# Fitting a minibinder to a helical repeat protein

A methionine jutted from a helix of the target, a tetratricopeptide repeat-containing protein from Streptomyces, and four side chains of a 78-residue minibinder gathered around it. Nearby lay leucines, histidines and an arginine, which the starting design covered with several strands, a loop and a helix.

Target sequence: MAYELDTEIAAEYGTEHLNVVHIREVRGHLAHLMGDHAAALGWYLHTARLRATVQGPRHPDTEEATRRVYSLWRTVPAQDAHRLGTELLSTVTDIHGPDAPVALRTRRRLDSLVRNN

Starting binder: SPIFLMAVIELEDGSLAIYIKIAGSDNPLDQVAFIWNPETGEVIILTEEEARKYFPEGTPMKEVTKKDLQKLLEAITQ

Computed backbone of the complex, before any changes:
């Protein structure tokens, strides 16, 4: 009984995680279209981490997700760029490592934002 | 303010293919396409190439408001 119930719960959570990832990606896309850049980035950072967990950090979908988040970050207004960039750096470092090209690119731009203030 | 355009196609299984974009923008970030099954709640994001199969160039699109997009989001998340 307990073993079978645990198995059904695990399968249901797996399905919910996939649906949640897709729904949260749509939320991010719609937030971006509506101009809510901080919300959009928040959703994309979250879904990139979920894809890294479910599909692995080197999976093409995960790599595309982190590329997309970086591109979106560059469209964020200046007042939010540094704060959201520190979240992006943490995310891509956790997924790909601190020496990955996207992590180095993010760190370089963050340094540039501080110097130009 | 941007103008939002939307196209919706009902698929044979009752799912909806939905394409939304900002009018006049060629930026890939200014558009999204997905399939939503209202019965199961399943959502599938379409790539640009996949979206073109459902929404070829010249597909009629309707202007929608920000409120319309918010209502769509609410429906998908329920």
């Amino acid at each position: 009984m307990a073993y079978e119930l645990d198995t059904e719960i695990a399968a249901e959570y797996g399905t919910e995680h996939l649906n949640v990832v897709h729904i949260r990606e749509v939320r991010g896309h719609l937030a971006h279209l509506m101009g809510d850049h901080a919300a959009a980035l928040g959703w994309y950072l979250h879904t990139a981490r979920l894809r890294a967990t479910v599909q692995g950090p080197r999976h093409p979908d995960t790599e595309e997700a982190t590329r997309r988040v970086y591109s979106l970050w560059r469209t964020v207004p200046a007042q939010d760029a540094h704060r959201l960039g520190t979240e992006l750096l943490s995310t891509v470092t956790d997924i790909h490592g601190p020496d990955a090209p996207v992590a180095l690119r993010t760190r370089r731009r963050l340094d540039s934002l501080v110097r130009n203030n | 303010s941007p103008i939002f355009l939307m196209a919706v196609i009902e698929l044979e299984d009752g799912s909806l293919a939905i394409y939304i974009k900002i009018a006049g923008s060629d930026n890939p970030l200014d558009q999204v396409a997905f399939i939503w099954n209202p019965e199961t709640g399943e959502v599938i994001i379409l790539t640009e190439e996949e979206a073109r199969k459902y929404f070829p160039e010249g597909t009629p699109m309707k202007e929608v408001t920000k409120k319309d997009l918010q209502k769509l989001l609410e429906a998908i998340t329920q």

Each mutant was built from the best design so far, the baseline, and compared with it. However believable they look, all structures and binding effects here were computed, not measured.

## 1. I20E

With I20E, the binder was predicted to grip the target more loosely than the baseline did. Ile20, on the binder's second strand, had rested against the target's Leu33, whereas glutamate only grazed Leu30 and Leu33. A charged group was probably a poor partner for these greasy side chains, and isoleucine stayed.

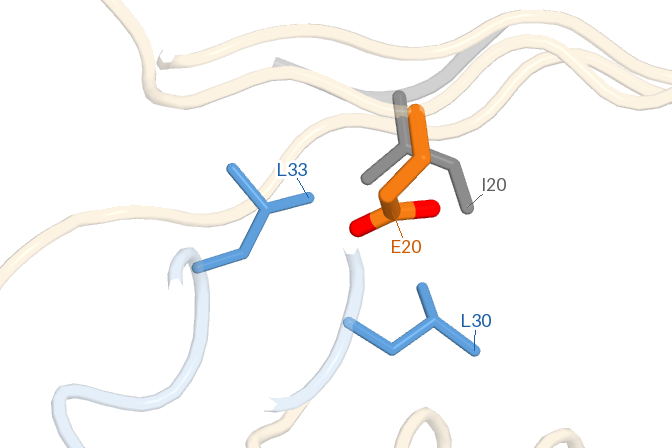
I20E, with the old side chain in gray, the new one in orange and the target's Leu30 and Leu33 in blue. Here and below, any dashes link polar atoms that lie close in one sampled model; the discussion ignores those that don't recur across predictions.

## 2. T77E

When T77E was introduced, the computed verdict for binding was no real change. Thr77, on the binder's second helix, lay against the target's Arg27. Glutamate kept that contact and added a salt bridge, but the cost of pulling both charges from water may have cancelled the benefit. The mutation was not kept.

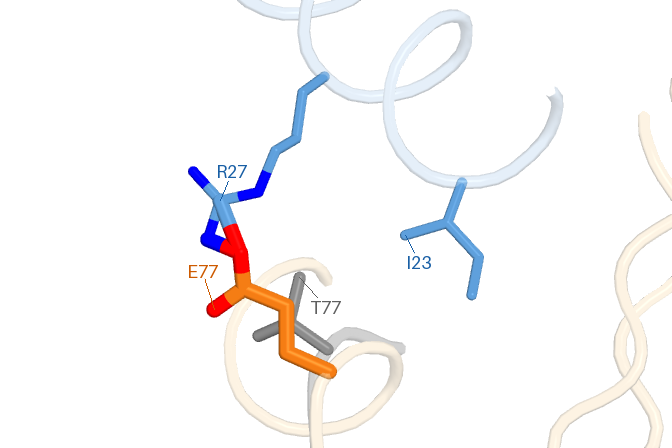
T77E beside the target's Ile23 and Arg27.

## 3. Q31D

Relative to the baseline, Q31D was predicted to bind better. Gln31, on the binder's third strand, had only brushed the target's Leu33, while Asp31 made a backbone hydrogen bond to the target's His29. Since the bond used the backbone, the shorter side chain may have helped indirectly, by settling the local conformation. This mutant became the baseline.

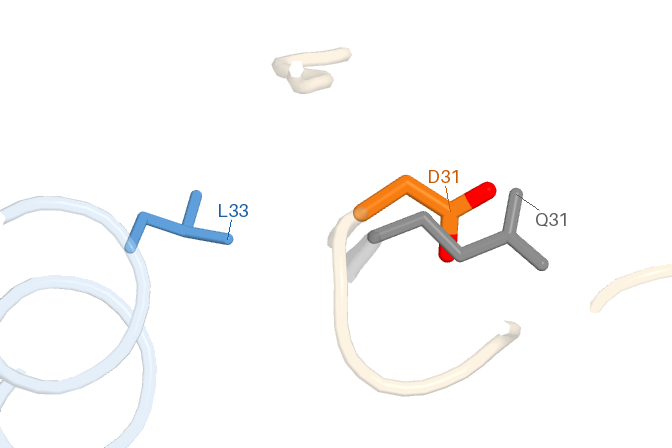
Q31D with the target's Leu33.

## 4. L29M

Introducing L29M decreased the modelled affinity. Leu29, in a binder loop, had made backbone hydrogen bonds to the target's His29 and His32 and nestled against its Ser71 and Leu72. Methionine lost the His29 bond and traded Ser71 for Arg68. Its more flexible chain perhaps held the loop less firmly, and leucine was retained.

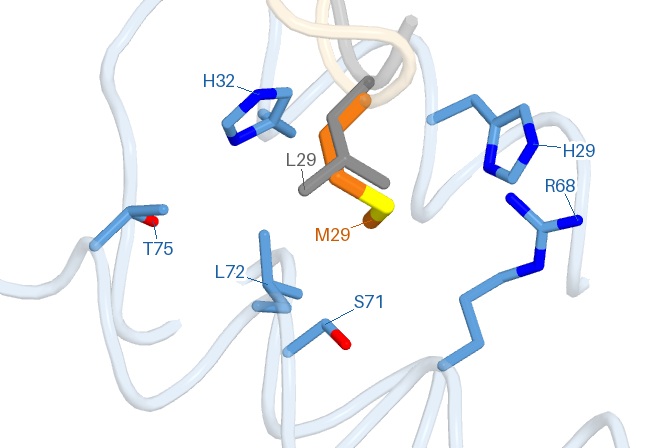
L29M among the target's His29, His32, Arg68, Ser71, Leu72 and Thr75.

## 5. V43H

Once V43H was made, the predicted grip was far looser than the baseline's. Val43, on the binder's fourth strand, had sat against the target's His22 and Ile23, with backbone hydrogen bonds to Asn19 and His22. The mutant could not be placed reliably on the target and was dropped. A larger, polar ring plausibly did not fit where the backbone approached so closely.

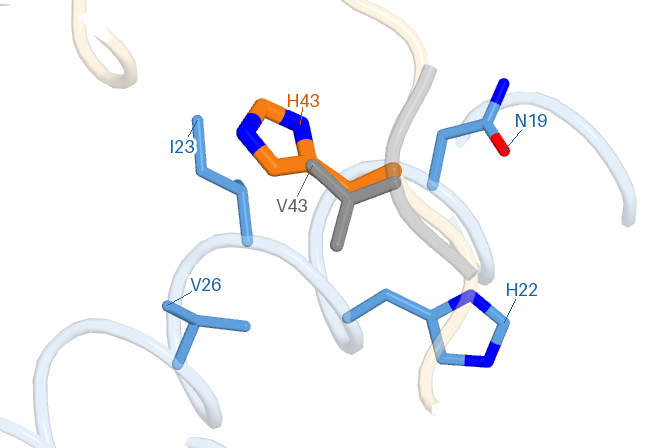
V43H with the target's Asn19, His22, Ile23 and Val26.

## 6. L29T

For L29T, the computed verdict was severely impaired binding. The binder's Leu29 had reached the target's Ser71 and Leu72, but threonine yielded no trustworthy bound structure to compare. Short, polar and branched near the backbone, it may have both fallen short of that patch and distorted the loop. The baseline stood.

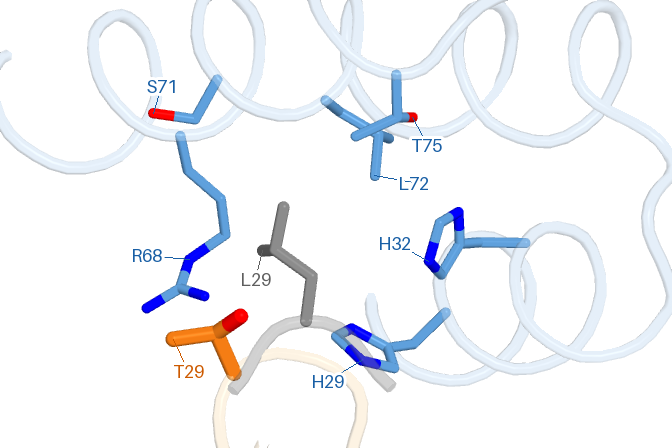
L29T laid onto the earlier design's pose, near the target's His29, His32, Arg68, Ser71, Leu72 and Thr75.

## 7. L73A

Compared with the baseline, L73A was expected to bind better. Leu73, on the binder's second helix, had pressed on the target's Arg27 and Leu30, which alanine scarcely reached. Elsewhere, the binder's Gly41 gained a backbone hydrogen bond to the target's Asn19, and the binder's Thr77 switched from packing against Arg27 to hydrogen bonding with it. Removing bulk may have let the binder seat itself better. L73A was carried forward with Q31D.

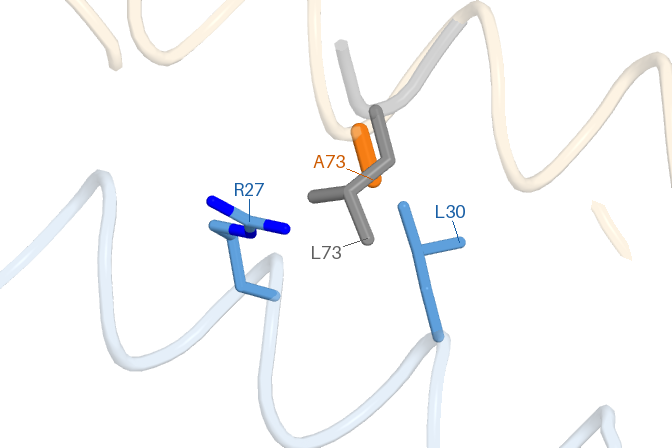
L73A facing the target's Arg27 and Leu30.

## 8. N27D

Introducing N27D left the predicted affinity essentially unchanged. Asn27, in a binder loop, had only skimmed the target's Thr75, and aspartate found no lasting partner. A charge this far out on the rim apparently mattered little, and asparagine stayed.

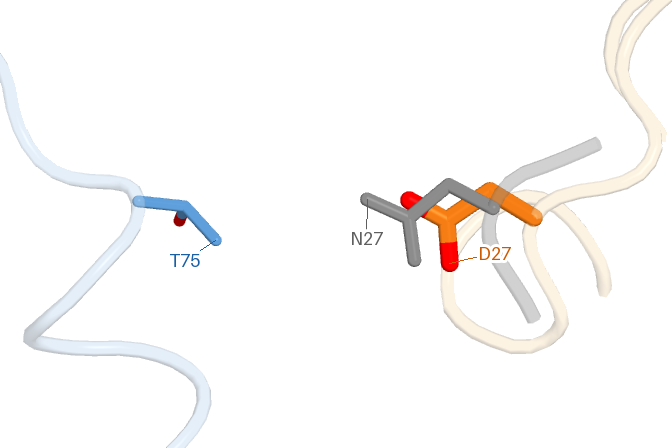
N27D near the target's Thr75.

## 9. V43T

With V43T in place, the modelled hold was looser than the baseline's. Threonine preserved the fourth strand's backbone bonds to the target's Asn19 and His22 but lost valine's contact with Ile23. The binder's Phe4 also came away from the target's Met34. Threonine is nearly valine's shape, with a hydroxyl replacing a methyl, so the position seemed to need nonpolar character as well as compactness. Valine remained.

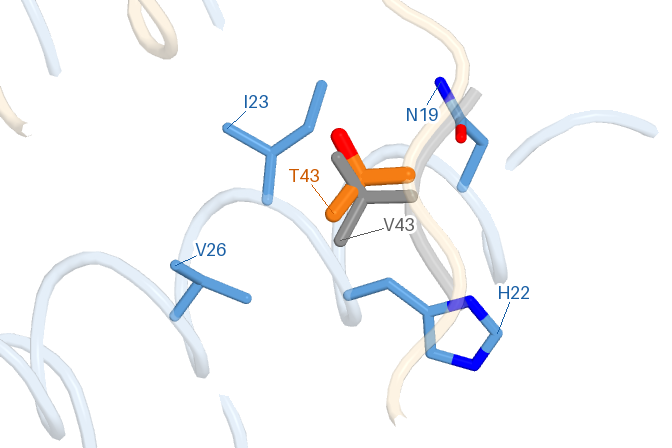
V43T alongside the target's Asn19, His22, Ile23 and Val26.

## 10. I45W

When I45W was introduced, the prediction was impaired binding. Ile45, on the binder's fourth strand, had touched the target's His22, Glu25 and Val26. Tryptophan gave up His22 and reached His29 and Arg68. The binder's Val43 and Thr77 also gained packing, but its Gly41 lost the bond to the target's Asn19. The big ring may have shifted the strand at a cost the extra contacts could not repay, and it was not kept.

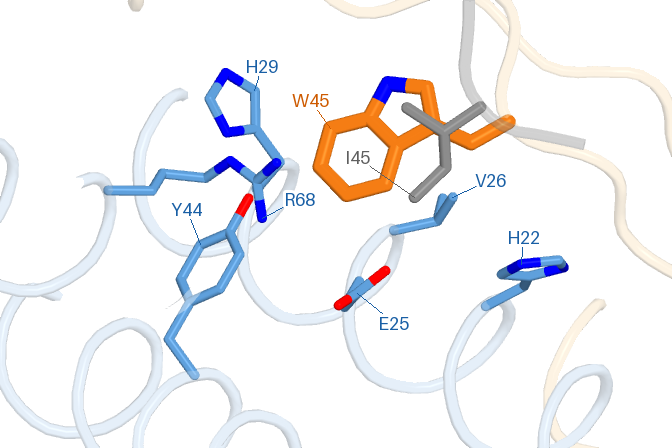
I45W among the target's His22, Glu25, Val26, His29, Tyr44 and Arg68.

## 11. L69Y

Relative to the baseline, L69Y was predicted to bind far worse. Leu69, on the binder's second helix, was one of the residues cradling the target's Met34. With tyrosine, the modelled complex was too uncertain to read contacts from. Crowding by the rigid, hydroxyl-tipped ring was a plausible cause, and leucine stayed.

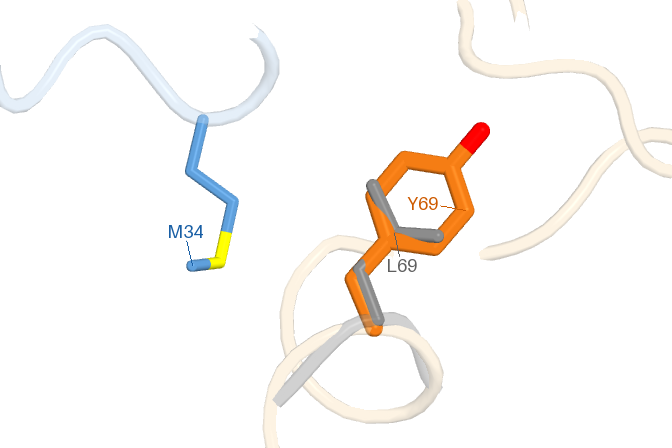
L69Y next to the target's Met34.

## 12. T77Y

Introducing T77Y sharply decreased the computed affinity. The binder's Thr77 had been hydrogen bonded to the target's Arg27, whereas tyrosine made only glancing contact with Ile23 and Arg27. The bond from the binder's Gly41 to the target's Asn19 vanished too. As glutamate had been tolerated on an earlier baseline, rigid bulk on this helix seemed the likely problem. The mutant was set aside.

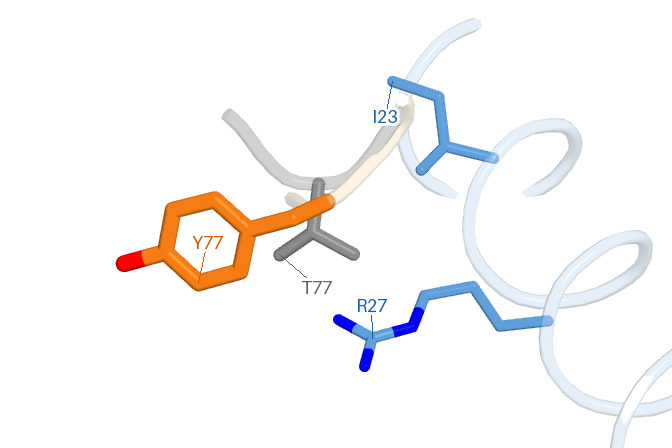
T77Y with the target's Ile23 and Arg27.

## 13. F4L

Once F4L was made, the binder was predicted to grip more tightly than the baseline. Phe4, on the binder's first strand, had covered the target's Leu33 and Met34, while leucine touched only Leu33. On the binder's second helix, Gln70 lost contact with Met34, but Lys66 gained a hydrogen bond to that methionine's backbone. The smaller side chain perhaps gave the helix room to adjust. F4L joined the baseline.

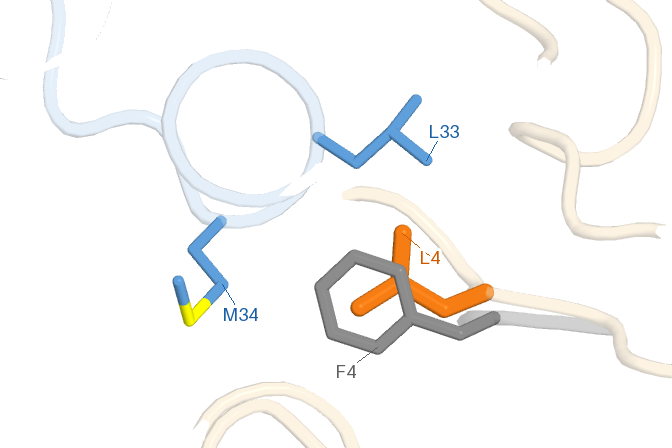
F4L beside the target's Leu33 and Met34.

## 14. G41T

For G41T, the computed verdict was no appreciable change in binding. Glycine and threonine, on the binder's fourth strand, made the same backbone hydrogen bond to the target's Asn19. That bond needs no side chain, which likely explained the indifference. Glycine was kept.

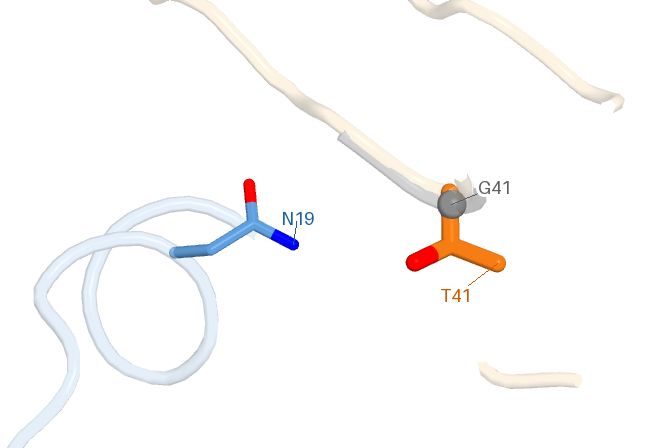
G41T with the target's Asn19.

## 15. L29F

Against the baseline, L29F was expected to bind about equally well. The binder's Leu29 now leaned on the target's Arg68 and Ser71. Phenylalanine retained both, kept the loop's backbone bond to the target's His32, and added packing against its His32 and Leu72. The contacts did not explain why this brought no gain. Leucine stayed.

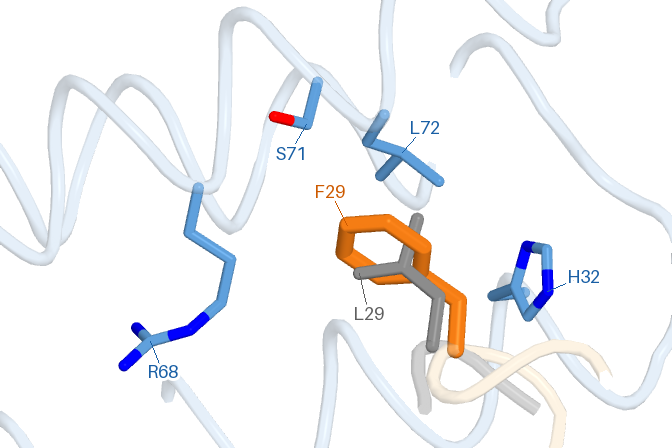
L29F among the target's His32, Arg68, Ser71 and Leu72.

## 16. D30N

Introducing D30N left the modelled affinity about where it was. Aspartate and asparagine in this binder loop both hydrogen bonded to the target's His32, suggesting that the contact did not depend on a negative charge. Aspartate was retained.

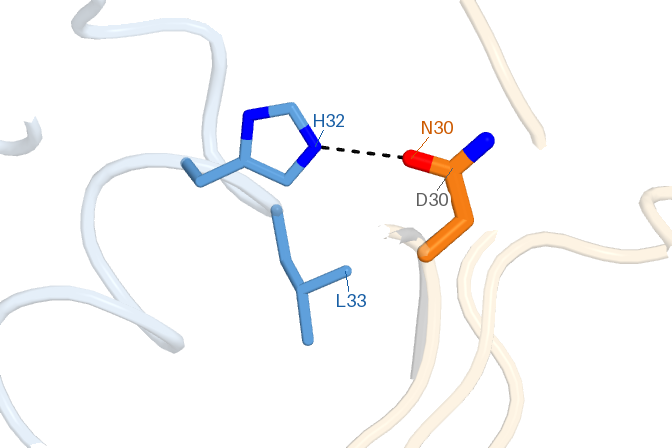
D30N near the target's His32 and Leu33.

## The final design and what the target wants

The best design in the series combined Q31D, L73A and F4L. It was predicted to bind far better than the start, with a confidently modelled interface.

Final binder: SPILLMAVIELEDGSLAIYIKIAGSDNPLDDVAFIWNPETGEVIILTEEEARKYFPEGTPMKEVTKKDLQKLAEAITQ

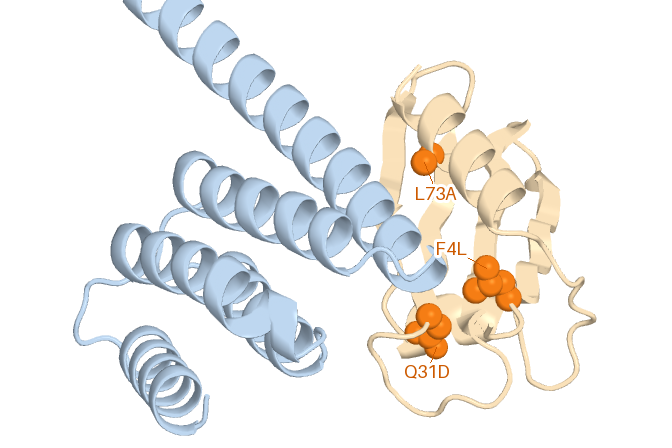
The whole final complex, with the target in pale blue, the binder in pale orange and the side chains that differ from the start as orange spheres.

The predictions favored a nonpolar core of mostly medium-sized side chains. The binder's Leu4, Ile20 and Ile22 surrounded the target's Leu33, and its Leu69 met the target's Met34. The binder's Phe34, Val43, Ile45, Leu72 and Ile76 together covered the target's Ile23, Val26 and Leu30, while its Val32 lay on the target's His29. At binder position 29, leucine or phenylalanine served, while methionine and especially threonine fared worse.

Around that core, the favored designs made hydrogen bonds: from the binder's backbone at 29, 41 and 43 to the target's His32, Asn19 and His22, from aspartate or asparagine at 30 to His32, and from the binder's Lys66 and Thr77 to the target's Met34 backbone and Arg27, respectively. Aspartate was preferred to glutamine at binder position 31.

The predictions argued against charge at binder position 20, polarity at 43, and large aromatic rings at 45, 69 and 77. At 4 and 73 they favored the smaller side chain, leucine and alanine respectively, even though each touched less of the target.